# Reading a minibinder interface on 8-oxo-dGTP diphosphatase

The starting design is a helical minibinder of 91 residues that lays its second helix across 8-oxo-dGTP diphosphatase from Brevibacterium. All the structures and binding effects described here are computed, and none has been measured in a laboratory.

Target sequence: MSTSIRVVGAVIHRERQVLACRRKPEKSAGGRWEFPGGKVELGEDPRVALARELKEELGLTDAVVGDLVTREVTPVGTNNIDLACYWVTTSADISSSTDHDAFQWLAPEEFATVTWAKPDLPALRTIEQNGFPVEGQS

Starting binder sequence: SILAPLLRKVEDAKAEYLIKKRQAEEAARRANAANEEQARRAQERSLDAELDFLRASLELEDKIDTEERRARVNGLYVDPAYRRRLQELLQ

Co-folded model of the target and the binder:
Amino acid sequence: MSTSIRVVGAVIHRERQVLACRRKPEKSAGGRWEFPGGKVELGEDPRVALARELKEELGLTDAVVGDLVTREVTPVGTNNIDLACYWVTTSADISSSTDHDAFQWLAPEEFATVTWAKPDLPALRTIEQNGFPVEGQS
Amino acid sequence: SILAPLLRKVEDAKAEYLIKKRQAEEAARRANAANEEQARRAQERSLDAELDFLRASLELEDKIDTEERRARVNGLYVDPAYRRRLQELLQ
Repeated sequence: MSTSIRVVGAVIHRERQVLACRRKPEKSAGGRWEFPGGKVELGEDPRVALARELKEELGLTDAVVGDLVTREVTPVGTNNIDLACYWVTTSADISSSTDHDAFQWLAPEEFATVTWAKPDLPALRTIEQNGFPVEGQS
Repeated sequence: SILAPLLRKVEDAKAEYLIKKRQAEEAARRANAANEEQARRAQERSLDAELDFLRASLELEDKIDTEERRARVNGLYVDPAYRRRLQELLQ
């Protein structure tokens, strides 16, 4: 039975830059850059799932999940990766992750300097087109 | 070739997913009020493995596309078995 896997991603932003995270080389799609996050569990609200994943993966306990950046489906054969990316703010320094071995703050003109995972590309295009939210708004 | 290691990653990820899926199905059949968290965790591992399989598949598909474009420019071709095998794994 083919299914659509619901995934959430955090567009962590500061000073009009986003945090890109490189997947560890031993993982699937290793070496590709992505927004951190994970799967939405059955019955779980997507924004709650994202906060949970950021705590588990990055140790963030102060993350504020804001508005949706984009939600797009990436087909893989008869299956789908359904990724919803949300704006996220945090005051924490991010220097380690269970899934990632590198971190880089990128402005939109720098997005092309790294190779992104395919499902994350729609969020990058949206950010390039629409810019960043006004800081301090929810 | 650079495709063979990626195909092996997809094959390994699918095998792991099928193992975790079977474990999740078994845990669900045995679930009761006292062990619902164990069944939930088995389902989480199955979904993690499925996502890994799909990510590896997407990486291989992208690389096949790239290598096919490169080969075409040089008057060459990529062994069609790579795409055929990926399609079989995704069924």

Along helix 2, the binder's Leu51, Leu54 and Leu58 cover a largely nonpolar surface that includes the target's Ile5, Val7, Val76, Ile81 and Pro119. Charged residues flank this strip, with binder Asp48 pairing with target Lys39 and binder Asp62 with target Arg32. From helix 3, the binder's Leu90 leans against the target's Val76 and Gly77.

Each candidate makes one substitution in the parent, meaning the best design so far, and is compared with that parent.

## The middle of helix 2

L58N is predicted to weaken binding sharply. In the parent, Leu58 nestles among the target's Thr74, Val76, Lys118 and Pro119. The asparagine candidate cannot be placed on the target with confidence, so its contacts are unknown. A short polar amide is probably a poor replacement for a leucine that shields so much nonpolar surface from water.

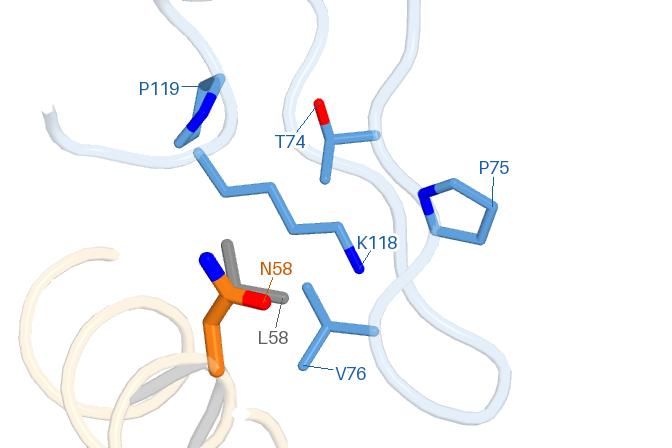
L58N, overlaid on the parent's pose near target Thr74, Val76, Lys118 and Pro119, with the old side chain in gray, the new one in orange and target residues in blue. Dashes in these pictures mark polar contacts in a single prediction; the text follows the consensus of the predictions, so the two can differ.

R55K, applied to this binder, yields predicted binding about equal to the parent's. Arg55 lies against the target's Arg23 despite their shared positive charge. Lysine keeps that uneasy neighbor and adds a salt bridge to target Glu34, but binder Leu51 loses touch with target Lys39, and binder Asp52 loses its hydrogen bond to target Ser28. The gain and losses may cancel, and arginine stays.

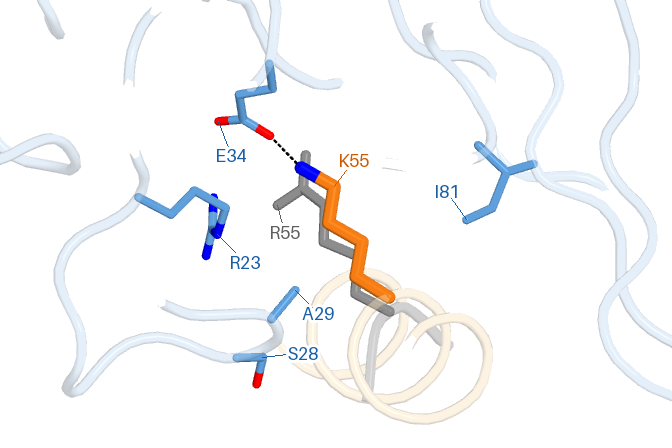
R55K beside the target's Arg23, Ser28 and Glu34.

## Around the target's Lys39

Against the target, L47I makes for an essentially unchanged binder in the predictions. Leu47 rests on the target's Lys39, whereas isoleucine meets target Ile5, and binder Leu51 also parts from Lys39. This looks like an even trade of nonpolar contacts, and the substitution is not carried forward.

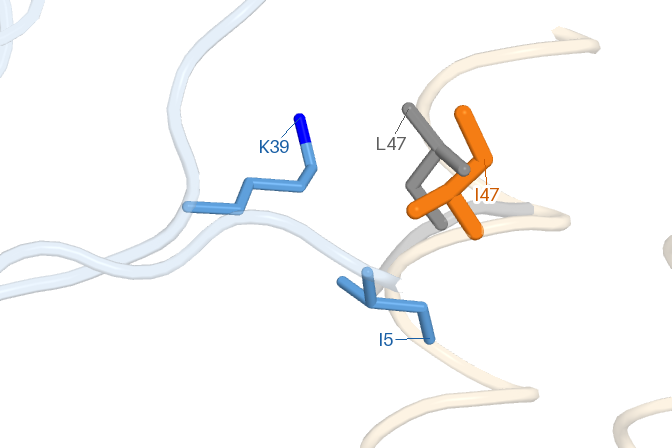
L47I with the target's Ile5 and Lys39.

With D48S in place, the binder is expected to underperform the parent. Asp48 both lies against the target's Lys39 and forms a salt bridge with it. The serine candidate has no reliable bound structure, but a small neutral side chain cannot supply that charge pairing, which is the likely cost.

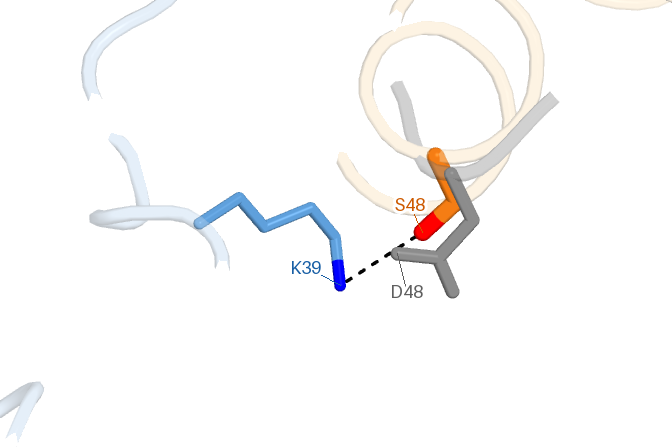
D48S next to the target's Lys39.

D48Y greatly weakens predicted binding. Again the acid facing the target's Lys39 is gone, and again the binder's placement is uncertain. Tyrosine may fare worse than serine because it adds a bulky ring as well as removing the charge. The starting design remains the parent.

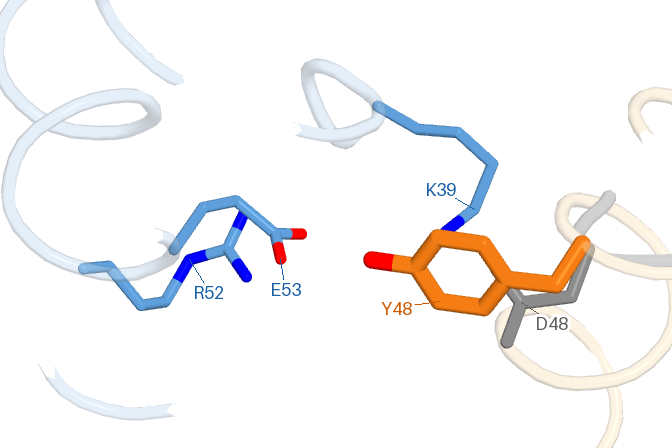
D48Y, overlaid on the parent's pose, with the target's Lys39, Arg52 and Glu53.

## The rim at the target's Arg32

K63E yields a binder predicted to hold the target more tightly. Lys63 has no lasting contact with the target, and glutamate only grazes the target's Arg32. Charges act at a distance, however, so turning a positive residue negative near an arginine could help without close packing. This candidate becomes the parent.

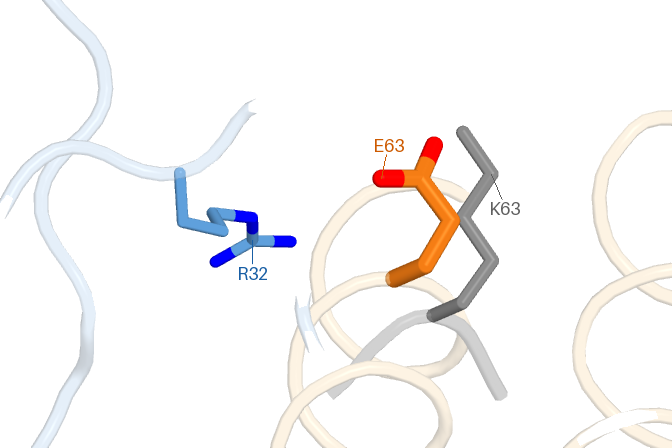
K63E near the target's Arg32.

## The central strip and the neighboring loop

R55P makes for a far worse binder by prediction. Arg55 sits against the target's Arg23 in the parent, while the proline candidate settles into no trustworthy arrangement. Since lysine is tolerated here, the backbone is the likely problem: proline lacks the amide hydrogen that helical bonding needs, and could kink the helix that carries most of the interface.

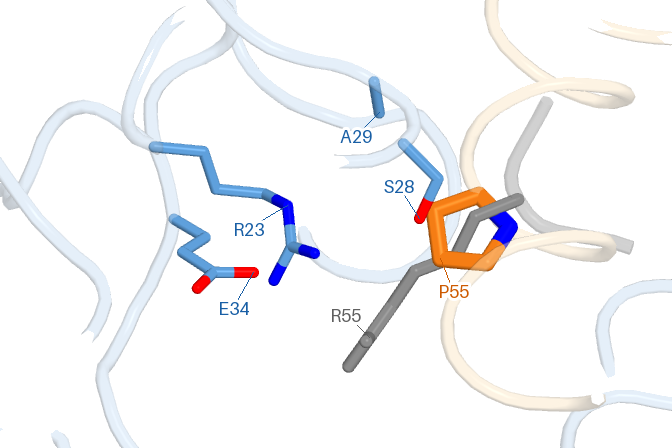
R55P, overlaid on the parent's pose, with the target's Arg23, Ser28, Ala29 and Glu34.

With L54H in place, the binder falls far below the parent in computed binding. Leucine and histidine both touch the target's Val76, Asn79 and Ile81, so the contacts alone do not explain the drop. One possibility is that histidine's polar ring pays heavily for giving up water between a valine and an isoleucine.

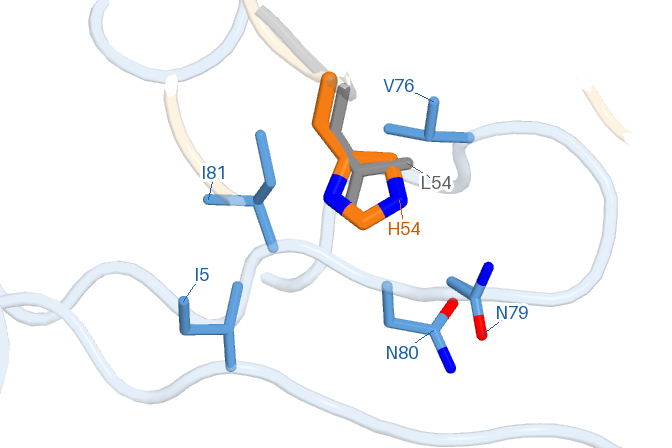
L54H among the target's Ile5, Val76, Asn79 and Ile81.

E59Q improves predicted binding by a large margin. Glu59 lies against the target's Ala29 and hydrogen bonds to its backbone. Glutamine keeps the packing but bonds to the backbone of target Gly30 instead. Its neutral amide can donate a hydrogen bond as well as accept one, and is easier to bury than a carboxylate, which may suit this loop better. The parent now carries K63E/E59Q.

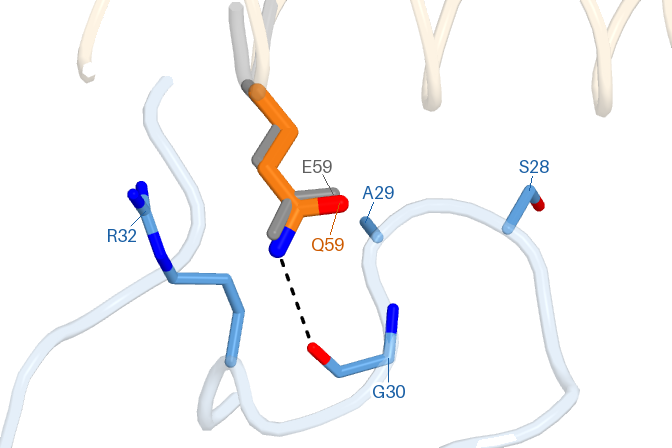
E59Q beside the target's Ser28, Ala29, Gly30 and Arg32.

## The early turns of helix 2 and the tip of helix 3

E50D, applied to this parent, yields a looser binder in the model. Glu50 touches the target's Ile5 and hydrogen bonds to target Thr3. Aspartate, one carbon shorter, keeps the Ile5 contact but no longer engages Thr3, suggesting that this position needs reach.

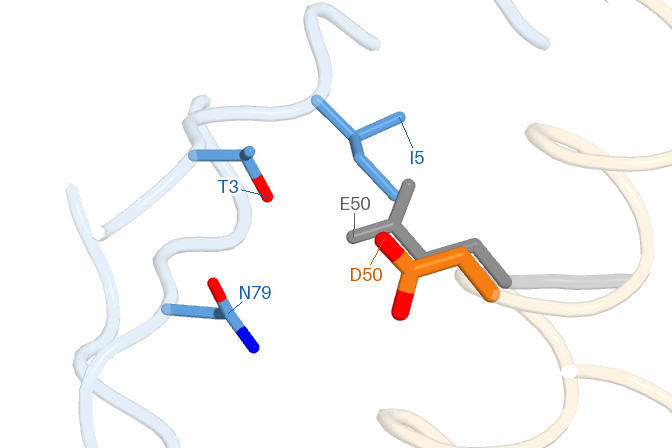
E50D with the target's Thr3, Ile5 and Asn79.

D48Y, now on the K63E/E59Q background, makes for a much worse predicted binder. The parent's salt bridge from Asp48 to target Lys39 is impossible with tyrosine, and no dependable complex emerges. The gains farther along the helix apparently cannot make up for it.

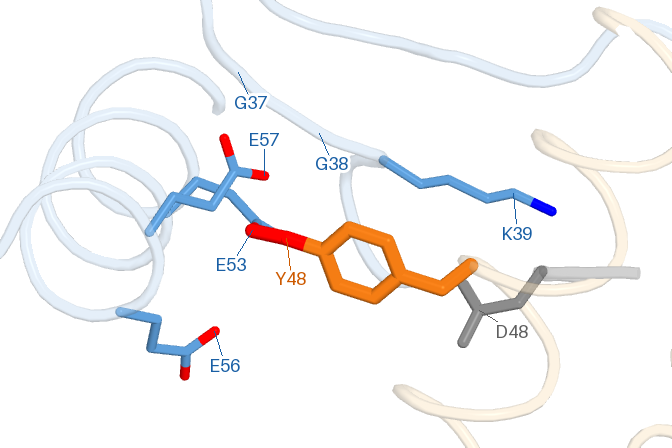
D48Y near the target's Gly38, Lys39, Glu53 and Glu57.

With L90K in place, the binder is predicted to trail the parent. Lysine touches the target's Val76 and Gly77 just as Leu90 does, and binder Glu50 even gains a hydrogen bond to target Asn79. The contacts leave the loss unexplained, though holding a charge against this uncharged patch may be unfavorable.

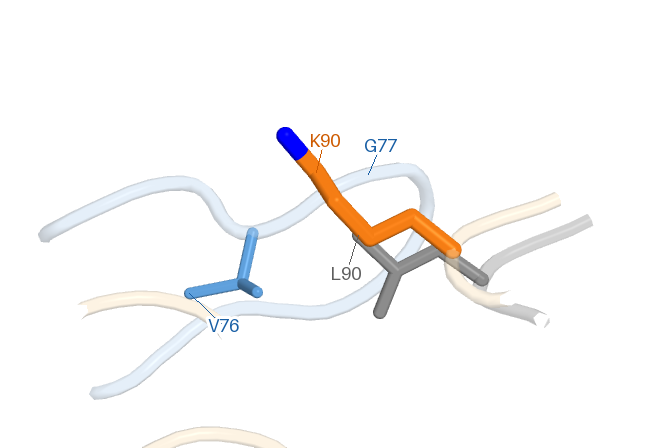
L90K against the target's Val76 and Gly77.

L47Y weakens computed binding. Tyrosine keeps leucine's contact with the target's Lys39, extends to target Ile5 and hydrogen bonds to the backbone of target Arg6. Those additions do not account for a poorer result. Given that isoleucine is tolerated, the larger ring may cost more to accommodate than its contacts repay.

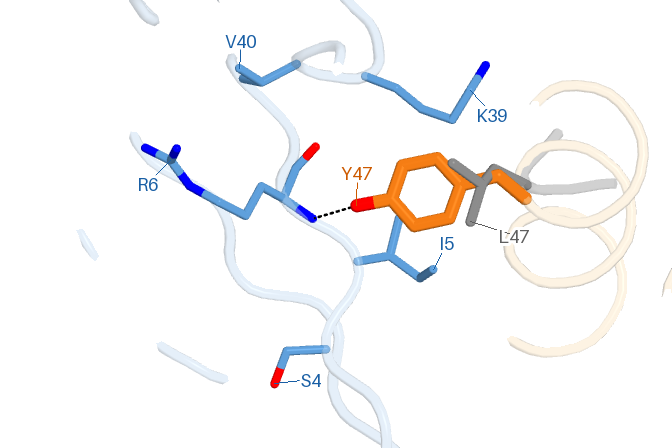
L47Y with the target's Ile5, Arg6 and Lys39.

L90H yields a binder modelled as roughly equivalent to the parent. Histidine takes over leucine's contacts with the target's Val76 and Gly77. It is mostly neutral, which fits the idea that this site accepts some polarity more readily than lysine's full charge. The parent keeps Leu90.

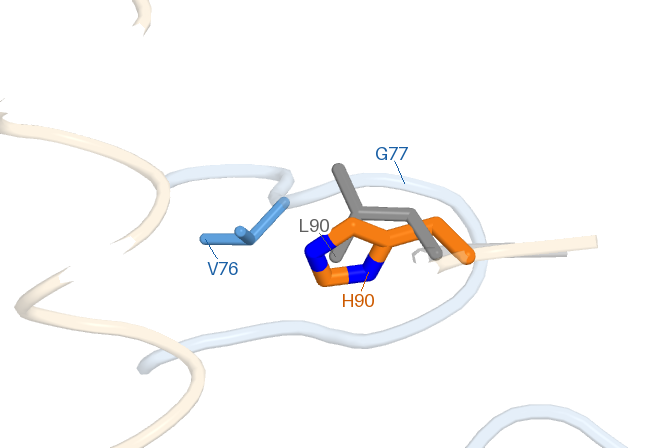
L90H against the target's Val76 and Gly77.

## The later turns of helix 2

Against the target, Q59W is expected to make for a far worse binder. Tryptophan spreads over the target's Ala29, Gly30 and Arg32 but gives up glutamine's hydrogen bond to Gly30. Binder Lys9 also loses its bond to the backbone of target Pro25, and binder Arg55 comes away from target Ser28. The big ring seems to disturb the fit along the whole loop.

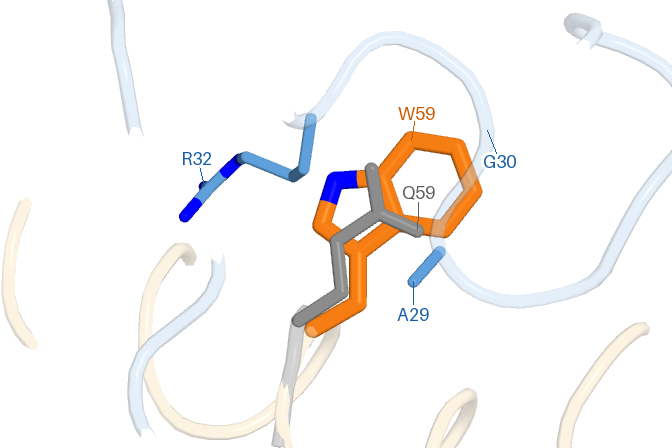
Q59W beside the target's Ala29, Gly30 and Arg32.

With E61R in place, predicted binding drops far below the parent's. Glu61 only brushes the target's Lys118, while arginine hydrogen bonds to the backbone of target Pro75. Elsewhere, binder Gln59 gains a bond to the backbone of target Ala29, binder Asp62 gains a salt bridge to Lys118, and binder Leu51 leaves target Lys39. These shifts do not readily explain so large a loss, but reversing a negative charge near the target's Lys118 might.

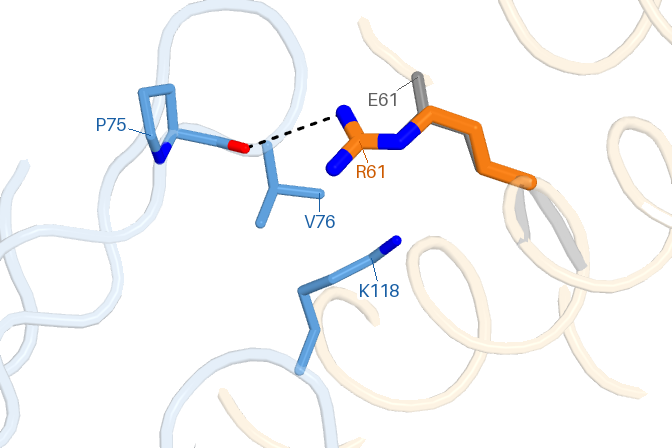
E61R near the target's Pro75, Val76 and Lys118.

## Along the target's strands

E50L strengthens predicted binding. Leucine gives up glutamate's hydrogen bond to the target's Thr3 and instead fits against target Thr3, Ile5 and Asn79. Binder Lys9 and Glu44 gain hydrogen bonds to the target backbone at Lys27 and Leu42 respectively, while binder Leu51 loses contact with target Lys39. Taken with the aspartate result, this suggests that covering the patch matters more than bonding to Thr3, and that a nonpolar side chain covers it at less cost. E50L joins the parent.

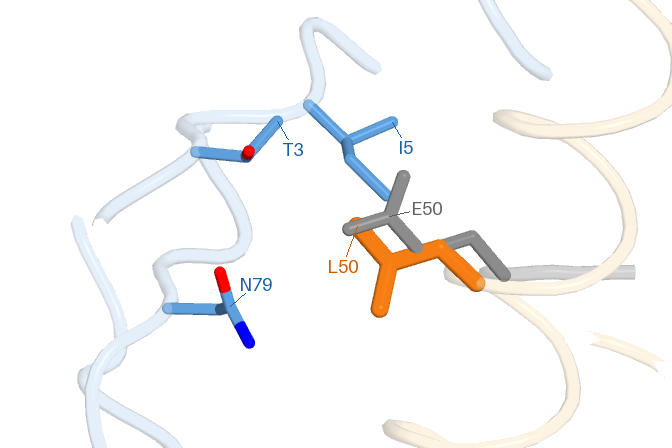
E50L with the target's Thr3, Ile5 and Asn79.

R55Y, applied to this binder, yields about the same computed binding as the parent. Arg55 touches the target's Arg23 and Ser28, whereas tyrosine escapes the charge repulsion and meets target Ala29, Ile81 and Pro119. Binder Asp52 now bonds to Ser28 through its backbone instead of its side chain, and binder Gln59 gains a bond to the Ala29 backbone. The rearrangement appears to balance out, so arginine stays.

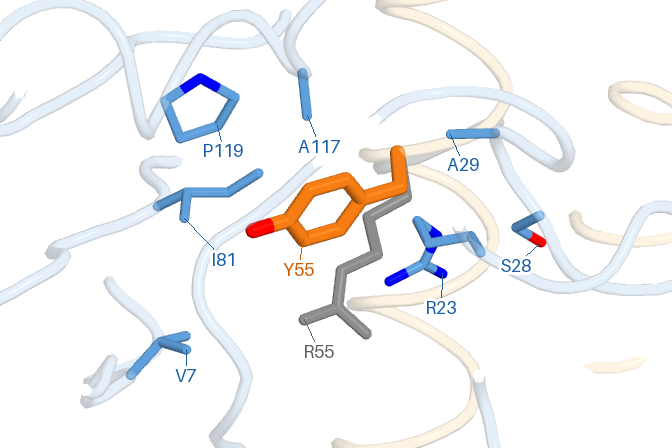
R55Y among the target's Arg23, Ser28, Ala29, Ile81 and Pro119.

## The whole interface

The best design of the series is E50L/E59Q/K63E. It is predicted to bind far better than the start, and its interface is modelled with confidence. In this complex, the binder's Glu63 joins Asp62 in forming a salt bridge with the target's Arg32.

Final binder sequence: SILAPLLRKVEDAKAEYLIKKRQAEEAARRANAANEEQARRAQERSLDALLDFLRASLQLEDEIDTEERRARVNGLYVDPAYRRRLQELLQ

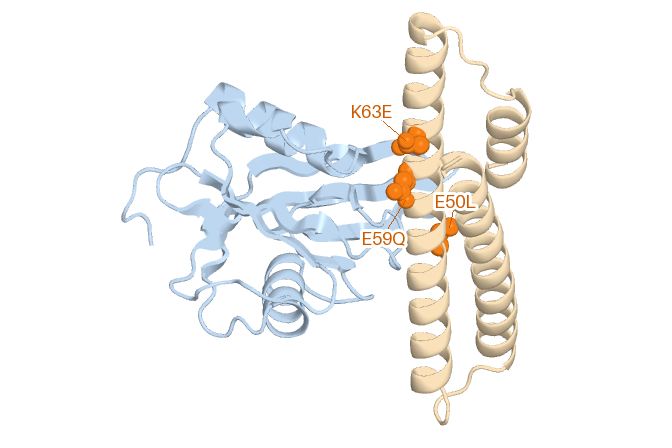
The final complex, with the target in pale blue, the binder in pale orange and the side chains of E50L/E59Q/K63E as orange spheres.

The predictions favor an unbroken helix with a nonpolar center. Binder leucines at 50, 51, 54 and 58 cover the target surface from Ile5 to Pro119, and polar replacements at 54 and 58 are very costly, while Leu51 is untested. Around that center, they favor aspartate at binder position 48 for target Lys39, glutamate at 63 for target Arg32, and glutamate over arginine at 61 near target Lys118. At binder position 59, a neutral glutamine that bonds to the target's loop backbone does best.

There is more freedom at binder position 47 (leucine or isoleucine), 55 (arginine, lysine or tyrosine) and 90 (leucine or histidine). The predictions argue against proline at 55, large aromatic rings at 47, 48 and 59, a short acid at 50, and positive charge at 61, 63 or 90, even where such a side chain brings new contacts with it.